# Nanobody changes at the edge strand of UPF0102 protein DB30_00396

A glutamate in a short loop marked this site on UPF0102 protein DB30_00396, from Myxococcota. The starting nanobody met it with a salt bridge, while its CDR3 loop paired with the adjoining strand and reached a nearby helix. All structures and effects described here came from computation, not from experiment.

Target sequence: MSKHDTRKRGRAGEDQAAALLLERGLEILDRNVTCAGAELDLIARDGETIVFVEVRSRADDLRGHPLETIDARKRSRLRRGATGWLVQRDLWERVPVRFDVVTLVGEHIQWLQDAF

Starting nanobody: EVQLVESGGGLVQPGGSLRLSCAASGFTISTANIAWFRQAPGKEREGVSGISLSAGRTYYADSVKGRFTISSDNAKNTVYLQMNSLRPEDTAVYYCARNLIVEINGRVHTRVLYWGKGTLVTVSS

Computed backbone of the complex, before any changes:
């Protein structure tokens, strides 16, 4: 149940993350897509680079850091999903790719670019 | 509806003290970032002090460090600014604001979501 509940609670955080990306000049390409068995939160374009953004919304984690809590299994799933998304669009190995993490704790947004 | 109502401003002599209050409604300050700004006549609005209750952090502009103290009372949903050793250059309209803190690769800047209406502080002989 926590996976599904996390997705629902993360919707408001995803809207905030998307707004920040747009404000910083990125273009939003997709949201909340499942690809190759992995859920991709936000997919954006930053110039020529396709950016896969993992959004984390934590109400009670005042000391958490995104990199410290993203385990290798989660990163592997996200890379697999990203590859699938790129292949579907004939972009695999044709564009630069980046993985970002956006963490929201209360009214603090932390955006770590090129996080893994 | 989100509201921020400042109070406690007034006329005070140099070296005196005032305590400003920022009463919040429409949201719970315990998960918010609240800051005080001020605007002197003919100048741009500037940040004075802030508190991030979710992060447990406070900050102060260099010009007020050691003289001003920001605090909160979650039960009253209110943020305070204790201003001591007041100087004529502290004369300004003081505004309470609800902020979004944005940190990109470790670099922090603040964006105001909502402004209060302001309270006038005059420091004069």
């Amino acid at each position: 149940m926590s996976k599904h509940d996390t997705r629902k609670r993360g919707r408001a955080g995803e809207d905030q993350a998307a707004a920040l990306l747009l404000e910083r000049g990125l273009e939003i390409l997709d949201r909340n897509v499942t690809c190759a068995g992995a859920e991709l939160d936000l997919i954006a374009r930053d110039g020529e680079t396709i950016v896969f953004v993992e959004v984390r919304s934590r109400a009670d984690d005042l000391r958490g850091h995104p990199l410290e809590t993203i385990d290798a299994r989660k990163r592997s799933r996200l890379r697999r999903g990203a590859t699938g998304w790129l292949v579907q669009r004939d972009l695999w190995e044709r564009v630069p790719v980046r993985f970002d993490v956006v963490t929201l704790v209360g009214e603090h947004i932390q955006w770590l670019q090129d996080a893994f | 509806e989100v509201q921020l109502v400042e109070s406690g401003g007034g006329l005070v002599q140099p070296g005196g003290s005032l305590r400003l209050s920022c009463a919040a409604s429409g949201f719970t300050i315990s998960t918010a970032n609240i800051a005080w700004f001020r605007q002197a006549p003919g100048k741009e609005r500037e940040g004075v002090s802030g508190i991030s209750l979710s992060a447990g952090r406070t900050y102060y502009a260099d010009s007020v460090k050691g003289r001003f103290t920001i605090s909160s009372d979650n039960a009253k949903n209110t943020v305070y600014l204790q201003m001591n050793s007041l100087r004529p250059e502290d004369t300004a309209v003081y505004y309470c604001a609800r902020n979004l803190i944005v940190e990109i690769n470790g670099r922090v800047h603040t964006r105001v979501l909502y402004w209060g209406k302001g309270t006038l502080v005059t420091v004069s002989s």

Numbering is sequential along each chain, not by an antibody scheme. Every change was made in the nanobody, and each candidate was compared with the baseline, the best design up to that point.

## Leu100Gly

Leu100 in CDR3 packed against target Glu107 and Ile109. Replacing it with glycine was predicted to destabilize the complex severely, and no reliable pose emerged. Losing the side chain probably uncovered Ile109 and made the loop more flexible.

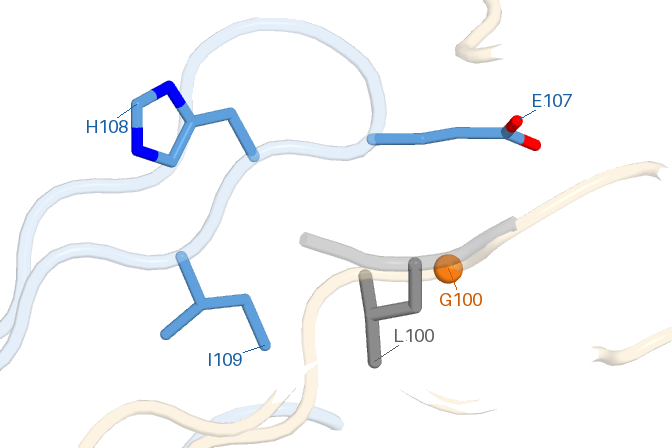
Leu100Gly laid onto the baseline pose near target Glu107, His108 and Ile109, with the old side chain gray, the new residue orange and the target blue. Dashes in these pictures mark polar contacts in a single prediction; the discussion ignores those that don't recur across predictions.

## Ser54Met + Ile101Phe + Val102Ser

Ser54 in CDR2 grazed target Leu62 and Val105. Ile101 formed backbone hydrogen bonds with target Glu107 and Ile109 and lay against His108, while Val102 rested on target Leu20. The calculation strongly disfavored this candidate and left its placement uncertain. A polar serine facing leucine was one plausible cost.

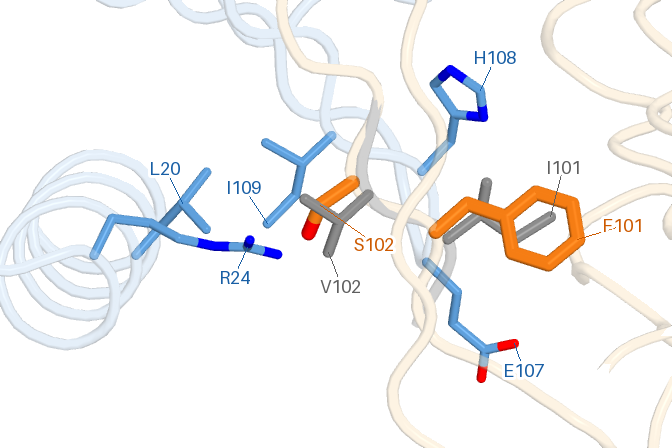
Ile101Phe and Val102Ser near target Leu20, Glu107, His108 and Ile109.

## Ile104Phe

Ile104 sat against target Arg24, Trp111 and Gln113, where the helix met the strand. Phenylalanine was expected to hurt, and it gave no trustworthy pose. The rigid ring may have fitted this corner less well than a compact, branched side chain.

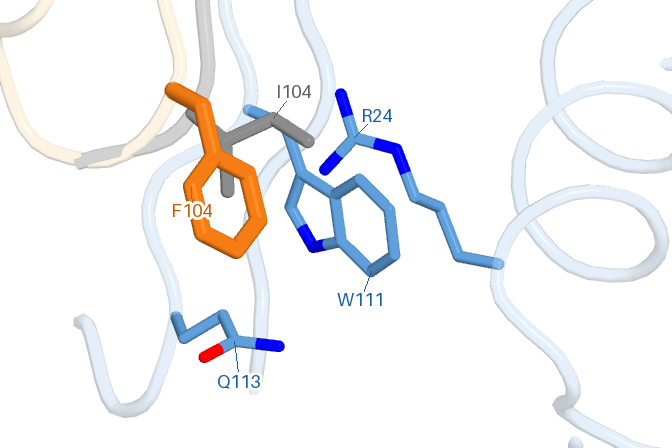
Ile104Phe beside target Arg24, Trp111 and Gln113.

## Arg98Asn + Leu100Val + Ile101Tyr

Arg98 supplied the salt bridge to target Glu107, which Leu100 and Ile101 also contacted. Together the changes were predicted to impair binding greatly. No dependable pose was found, but the lost charge and the shorter side chain at 100 could both have contributed.

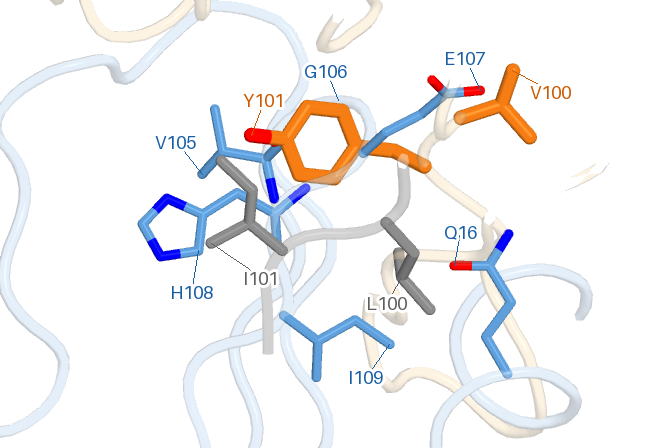
Ile101Tyr and Leu100Val laid onto the baseline pose near target Glu107, His108 and Ile109.

## Arg98Lys + Ile104Glu + Asn105Thr

Arg98 paired with target Glu107, Ile104 packed on target Trp111, and Asn105 hydrogen-bonded to target Trp111 and Gln113. This set was heavily disfavored by the calculation and could not be placed with confidence. Lysine kept a positive charge, but glutamate may have been a poor replacement at a largely nonpolar contact.

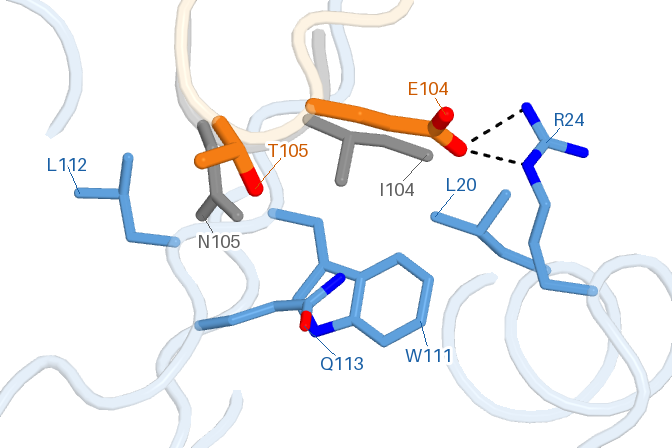
Ile104Glu and Asn105Thr near target Arg24, Trp111 and Gln113.

## Ala55Phe + Ile101Ser + Arg111Tyr

Ala55 had no steady contact, Ile101 leaned on target His108, and Arg111 formed a salt bridge with Glu23 on the target helix. The candidate was predicted to destabilize the complex, with no clear pose. Tyrosine could not replace that charge pair, though its share of the loss was unknown.

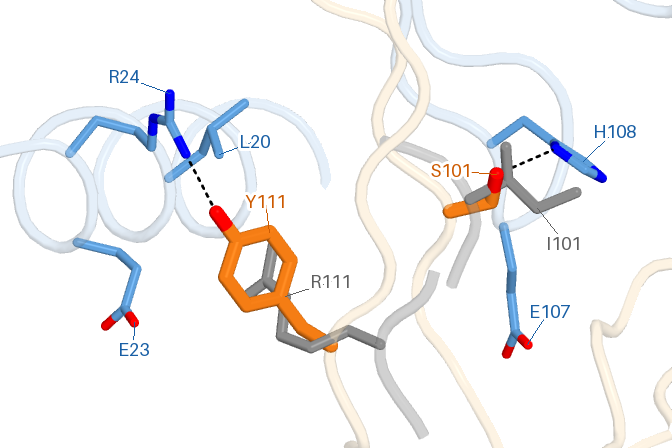
Ile101Ser and Arg111Tyr near target Glu23, Glu107 and His108.

## Ser54Ile + Arg98Asn + Ile101His

Ser54 lay loosely by target Leu62 and Val105, while Arg98 and Ile101 held target Glu107. These changes were expected to hurt badly. The pose was again unresolved, and removal of the glutamate's charged partner was a likely factor.

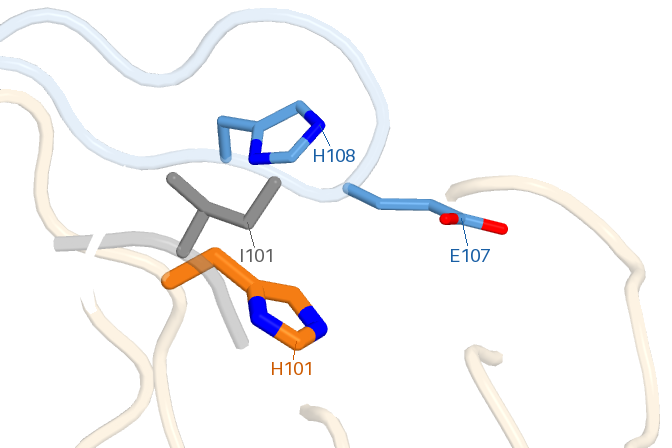
Ile101His beside target Glu107 and His108.

## Ser54Met + Arg98Val + Ile101Asn

The same positions changed here: the light contact with target Leu62 and Val105, the salt bridge to Glu107 and the packing on His108. The calculation disfavored the result by a wide margin and offered no credible pose. Valine could not pair with a carboxylate, although this candidate did not isolate that effect.

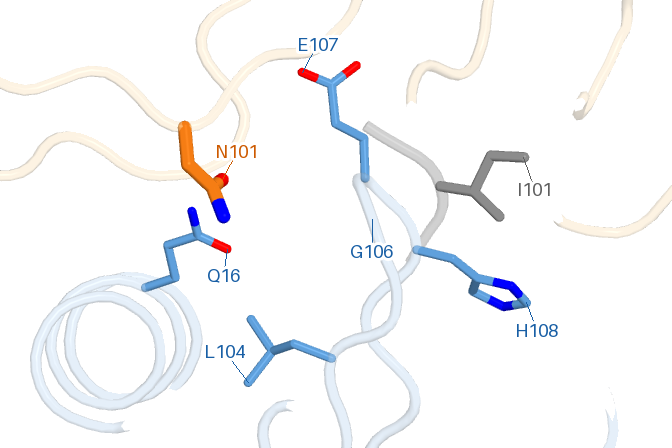
Ile101Asn laid onto the baseline pose near target Gly106, Glu107 and His108.

## Val108Ile

Nanobody Val108 made no lasting contact with the target. Isoleucine was predicted to leave binding about the same, and it was not kept. It too stayed off the target, which probably explained the indifference. Elsewhere, Asn33 gained a hydrogen bond to target Glu107 and Ile104 lost its packing on target Gln113.

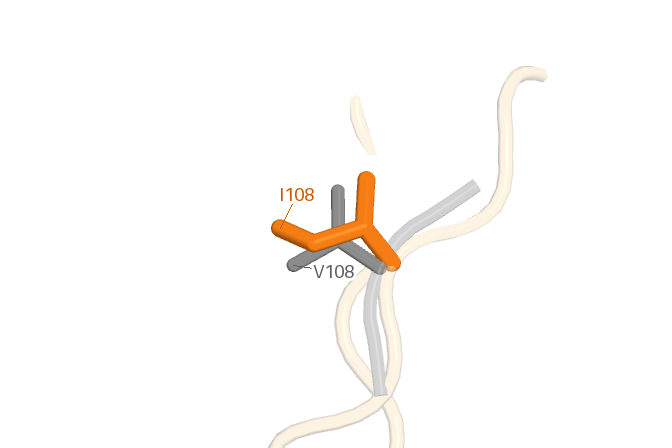
Val108Ile, with no target residue close enough to draw.

## Arg98Lys + Ile104Tyr + Arg111Ser

Arg98 and Arg111 paired with target Glu107 and Glu23, respectively, and Ile104 nestled against target Trp111. A large destabilization was predicted, and the pose was unreliable. Tyrosine may have shared phenylalanine's difficulty at 104, compounded by altering both salt bridges.

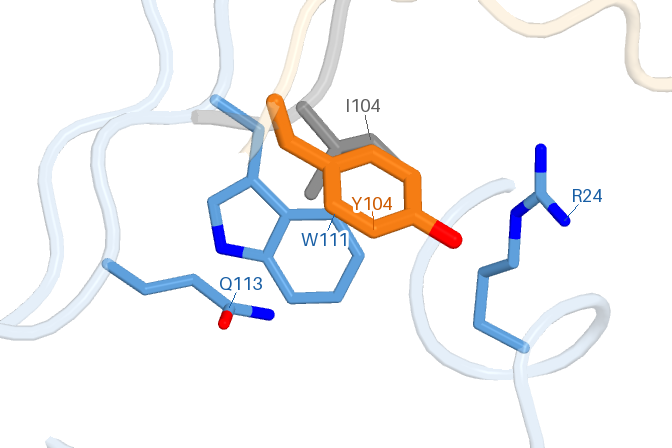
Ile104Tyr beside target Arg24, Trp111 and Gln113.

## Val102Ile + His109Gln + Leu113Asn

Val102 packed on target Leu20, while His109 and Leu113 only brushed target Arg24 and Glu107, respectively. The combination was predicted to impair binding sharply and yielded no convincing pose. The original contacts did not explain so large a loss.

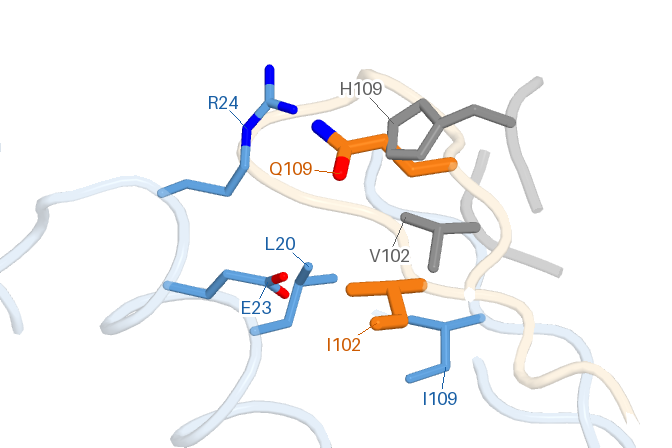
Val102Ile and His109Gln laid onto the baseline pose near target Leu20, Glu23 and Arg24.

## Asn99Val

Asn99 made only glancing contact with target Glu107. Valine was favored by the calculation, and this candidate became the baseline. The contact stayed marginal, and Arg111 lost its packing on target Glu23 while keeping the salt bridge. Contacts did not account for the gain; valine's preference for an extended backbone may have steadied CDR3.

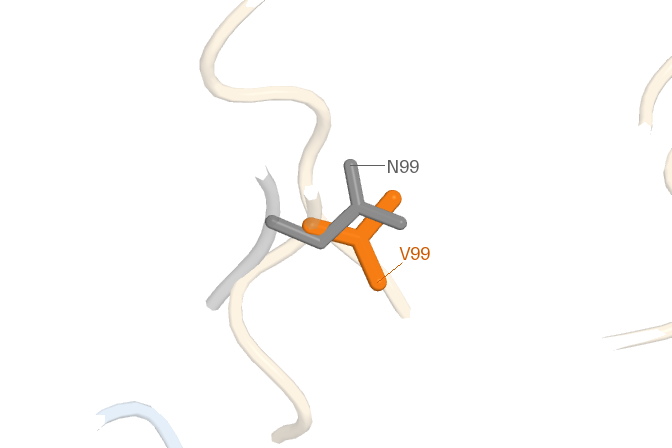
Asn99Val, with no target residue within drawing range.

## Leu100Ile + Glu103Ser + Arg111Ser

Leu100 covered target Glu107 and Ile109. Glu103 hydrogen-bonded to target His108, paired with the backbone of Ile109 and Trp111, and packed on Gln110. Arg111 bridged to target Glu23. The changes were expected to hurt, so the baseline stood.

Ile100 kept the packing, but Ser103 lost the His108 bond and Ser111 offered only a hydrogen bond to Glu23. Asn33 and Ile101 also lost bonds to target Glu107. These polar losses apparently outweighed new packing by nanobody Leu113 and Tyr114 around target Gln16, Ala19 and Leu20.

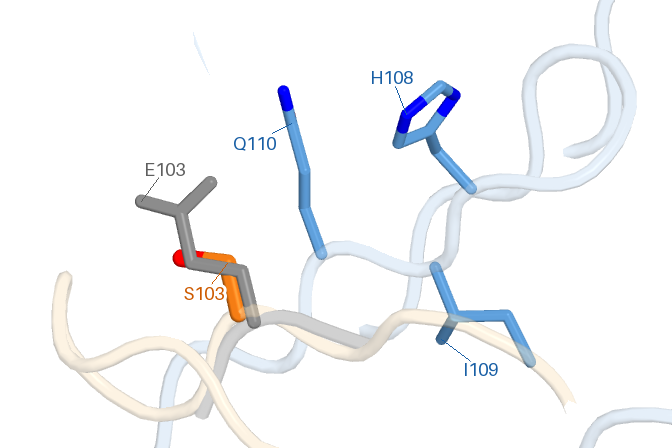
Glu103Ser beside target His108, Ile109 and Gln110.

## Asn33Ser + Asn105Asp + His109Tyr

Asn33 in CDR1 hydrogen-bonded to the backbone of target Glu107, Asn105 bonded to target Trp111 and Gln113, and His109 packed on target Arg24. This candidate was predicted to stabilize the complex and was carried forward.

Ser33 kept its bond, added another through its own backbone and packed on Glu107. In CDR2, Ser52 now bonded to target His108 and Ser54 to the backbone of target Val105. Asp105 lost the bond to the Gln113 side chain, and Tyr109 merely skimmed Arg24. The smaller serine may have let the target loop settle closer, but no change was tested alone.

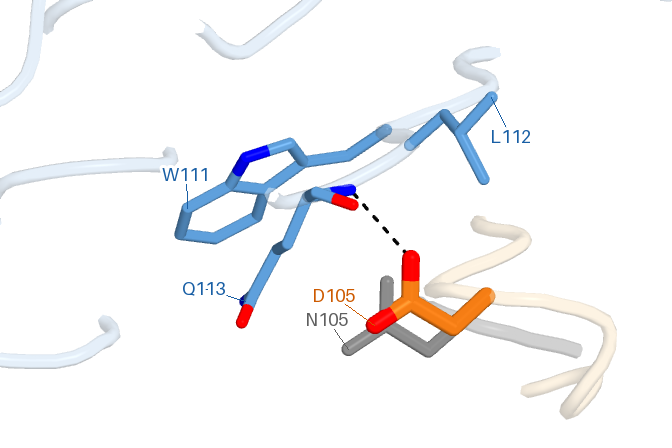
Asn105Asp beside target Trp111, Leu112 and Gln113.

## Ser54Ala + Ala55Val + Val102Ile

In this baseline, Ser54 bonded to and packed on target Val105, Ala55 touched target Leu62 and His108, and Val102 met target Leu20. The set was predicted to improve binding and became the next baseline.

Ala54 gave up the hydrogen bond but kept the packing, Val55 reached Val105 as well, and Ile102 stayed on Leu20. Fuller nonpolar coverage probably helped, though the credit could not be divided. Val102Ile had also appeared in a disfavored set, so its own effect remained unclear.

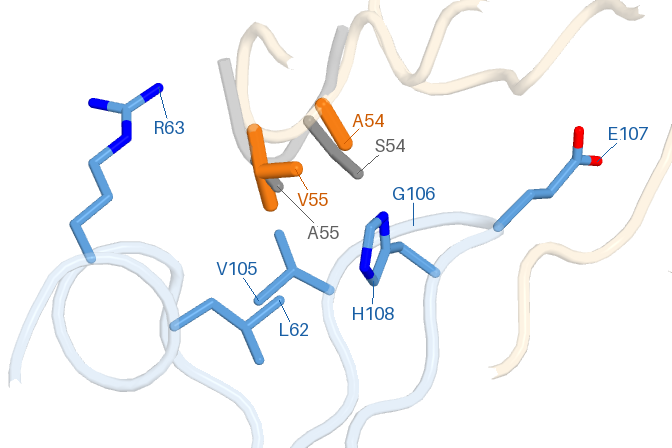
Ala55Val and Ser54Ala near target Leu62, Val105 and His108.

## Ile101Thr

Ile101 still paired with the backbone of target Glu107 and Ile109 and packed on His108. The calculation was essentially neutral on threonine, and isoleucine stayed. Thr101 preserved these contacts, although Glu103 lost a hydrogen bond to target Gln110. Both side chains branch at the beta carbon, which probably suited the strand pairing.

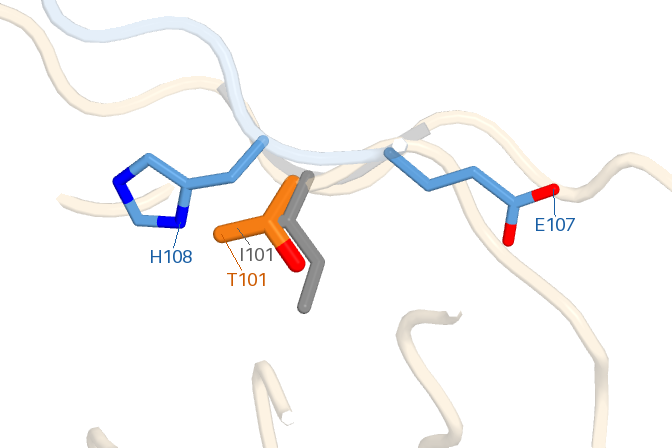
Ile101Thr beside target Glu107 and His108.

## Ile102Ser + Asp105Asn + Tyr109Thr

Ile102 packed on target Leu20, Asp105 bonded to the backbone of target Trp111 and Gln113, and Tyr109 lightly touched target Arg24. The changes were predicted to destabilize the complex markedly and were dropped.

Ser102 scarcely reached target Leu20 and Ile109, and Thr109 stayed marginal. Asn105 regained the Gln113 side-chain bond, but the Arg111 salt bridge to target Glu23 and the Glu103 bond to target Gln110 disappeared. Losing nonpolar bulk at 102 may have loosened the hold on the helix.

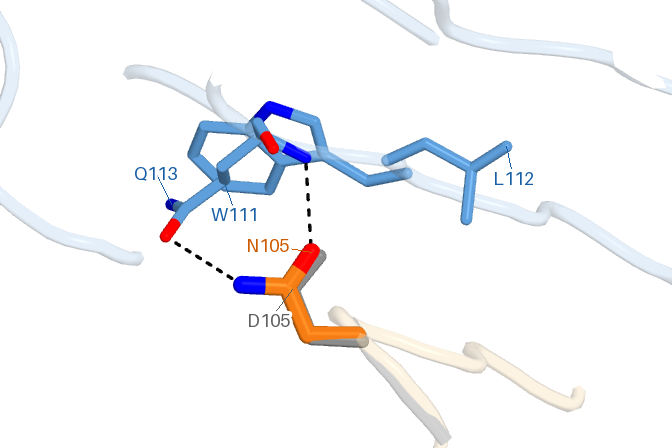
Asp105Asn beside target Trp111, Leu112 and Gln113.

## The resulting design

The best design carried Asn33Ser + Ser54Ala + Ala55Val + Asn99Val + Val102Ile + Asn105Asp + His109Tyr. It had a confidently modelled interface and was strongly favored over the starting nanobody by the calculation.

Final nanobody: EVQLVESGGGLVQPGGSLRLSCAASGFTISTASIAWFRQAPGKEREGVSGISLAVGRTYYADSVKGRFTISSDNAKNTVYLQMNSLRPEDTAVYYCARVLIIEIDGRVYTRVLYWGKGTLVTVSS

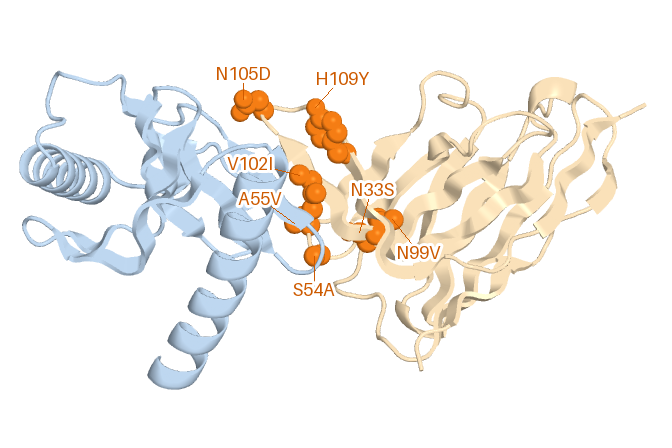
The final complex, with the target pale blue, the nanobody pale orange and the changed side chains as orange spheres.

## What the target wanted

The predictions favored a CDR3 whose backbone, at 101, 103 and 105, paired with the target from Glu107 to Gln113. Isoleucine or threonine served at 101, and valine was preferred to asparagine at 99. Aliphatic side chains suited the neighboring contacts: Leu100 on target Ile109, valine or isoleucine at 102 on target Leu20, and Ile104 on target Trp111.

Around that strand, the favored designs kept Arg98 against target Glu107, Arg111 against target Glu23 and Glu103 on target Gln110. They added Ser33 by the target loop and small nonpolar residues at 54 and 55 over target Leu62 and Val105, with Ser52 bonding to target His108.

The predictions argued most directly against glycine at 100 and phenylalanine at 104. Serine at 102 and replacement of either arginine were also consistently disfavored, though only in combination with other changes.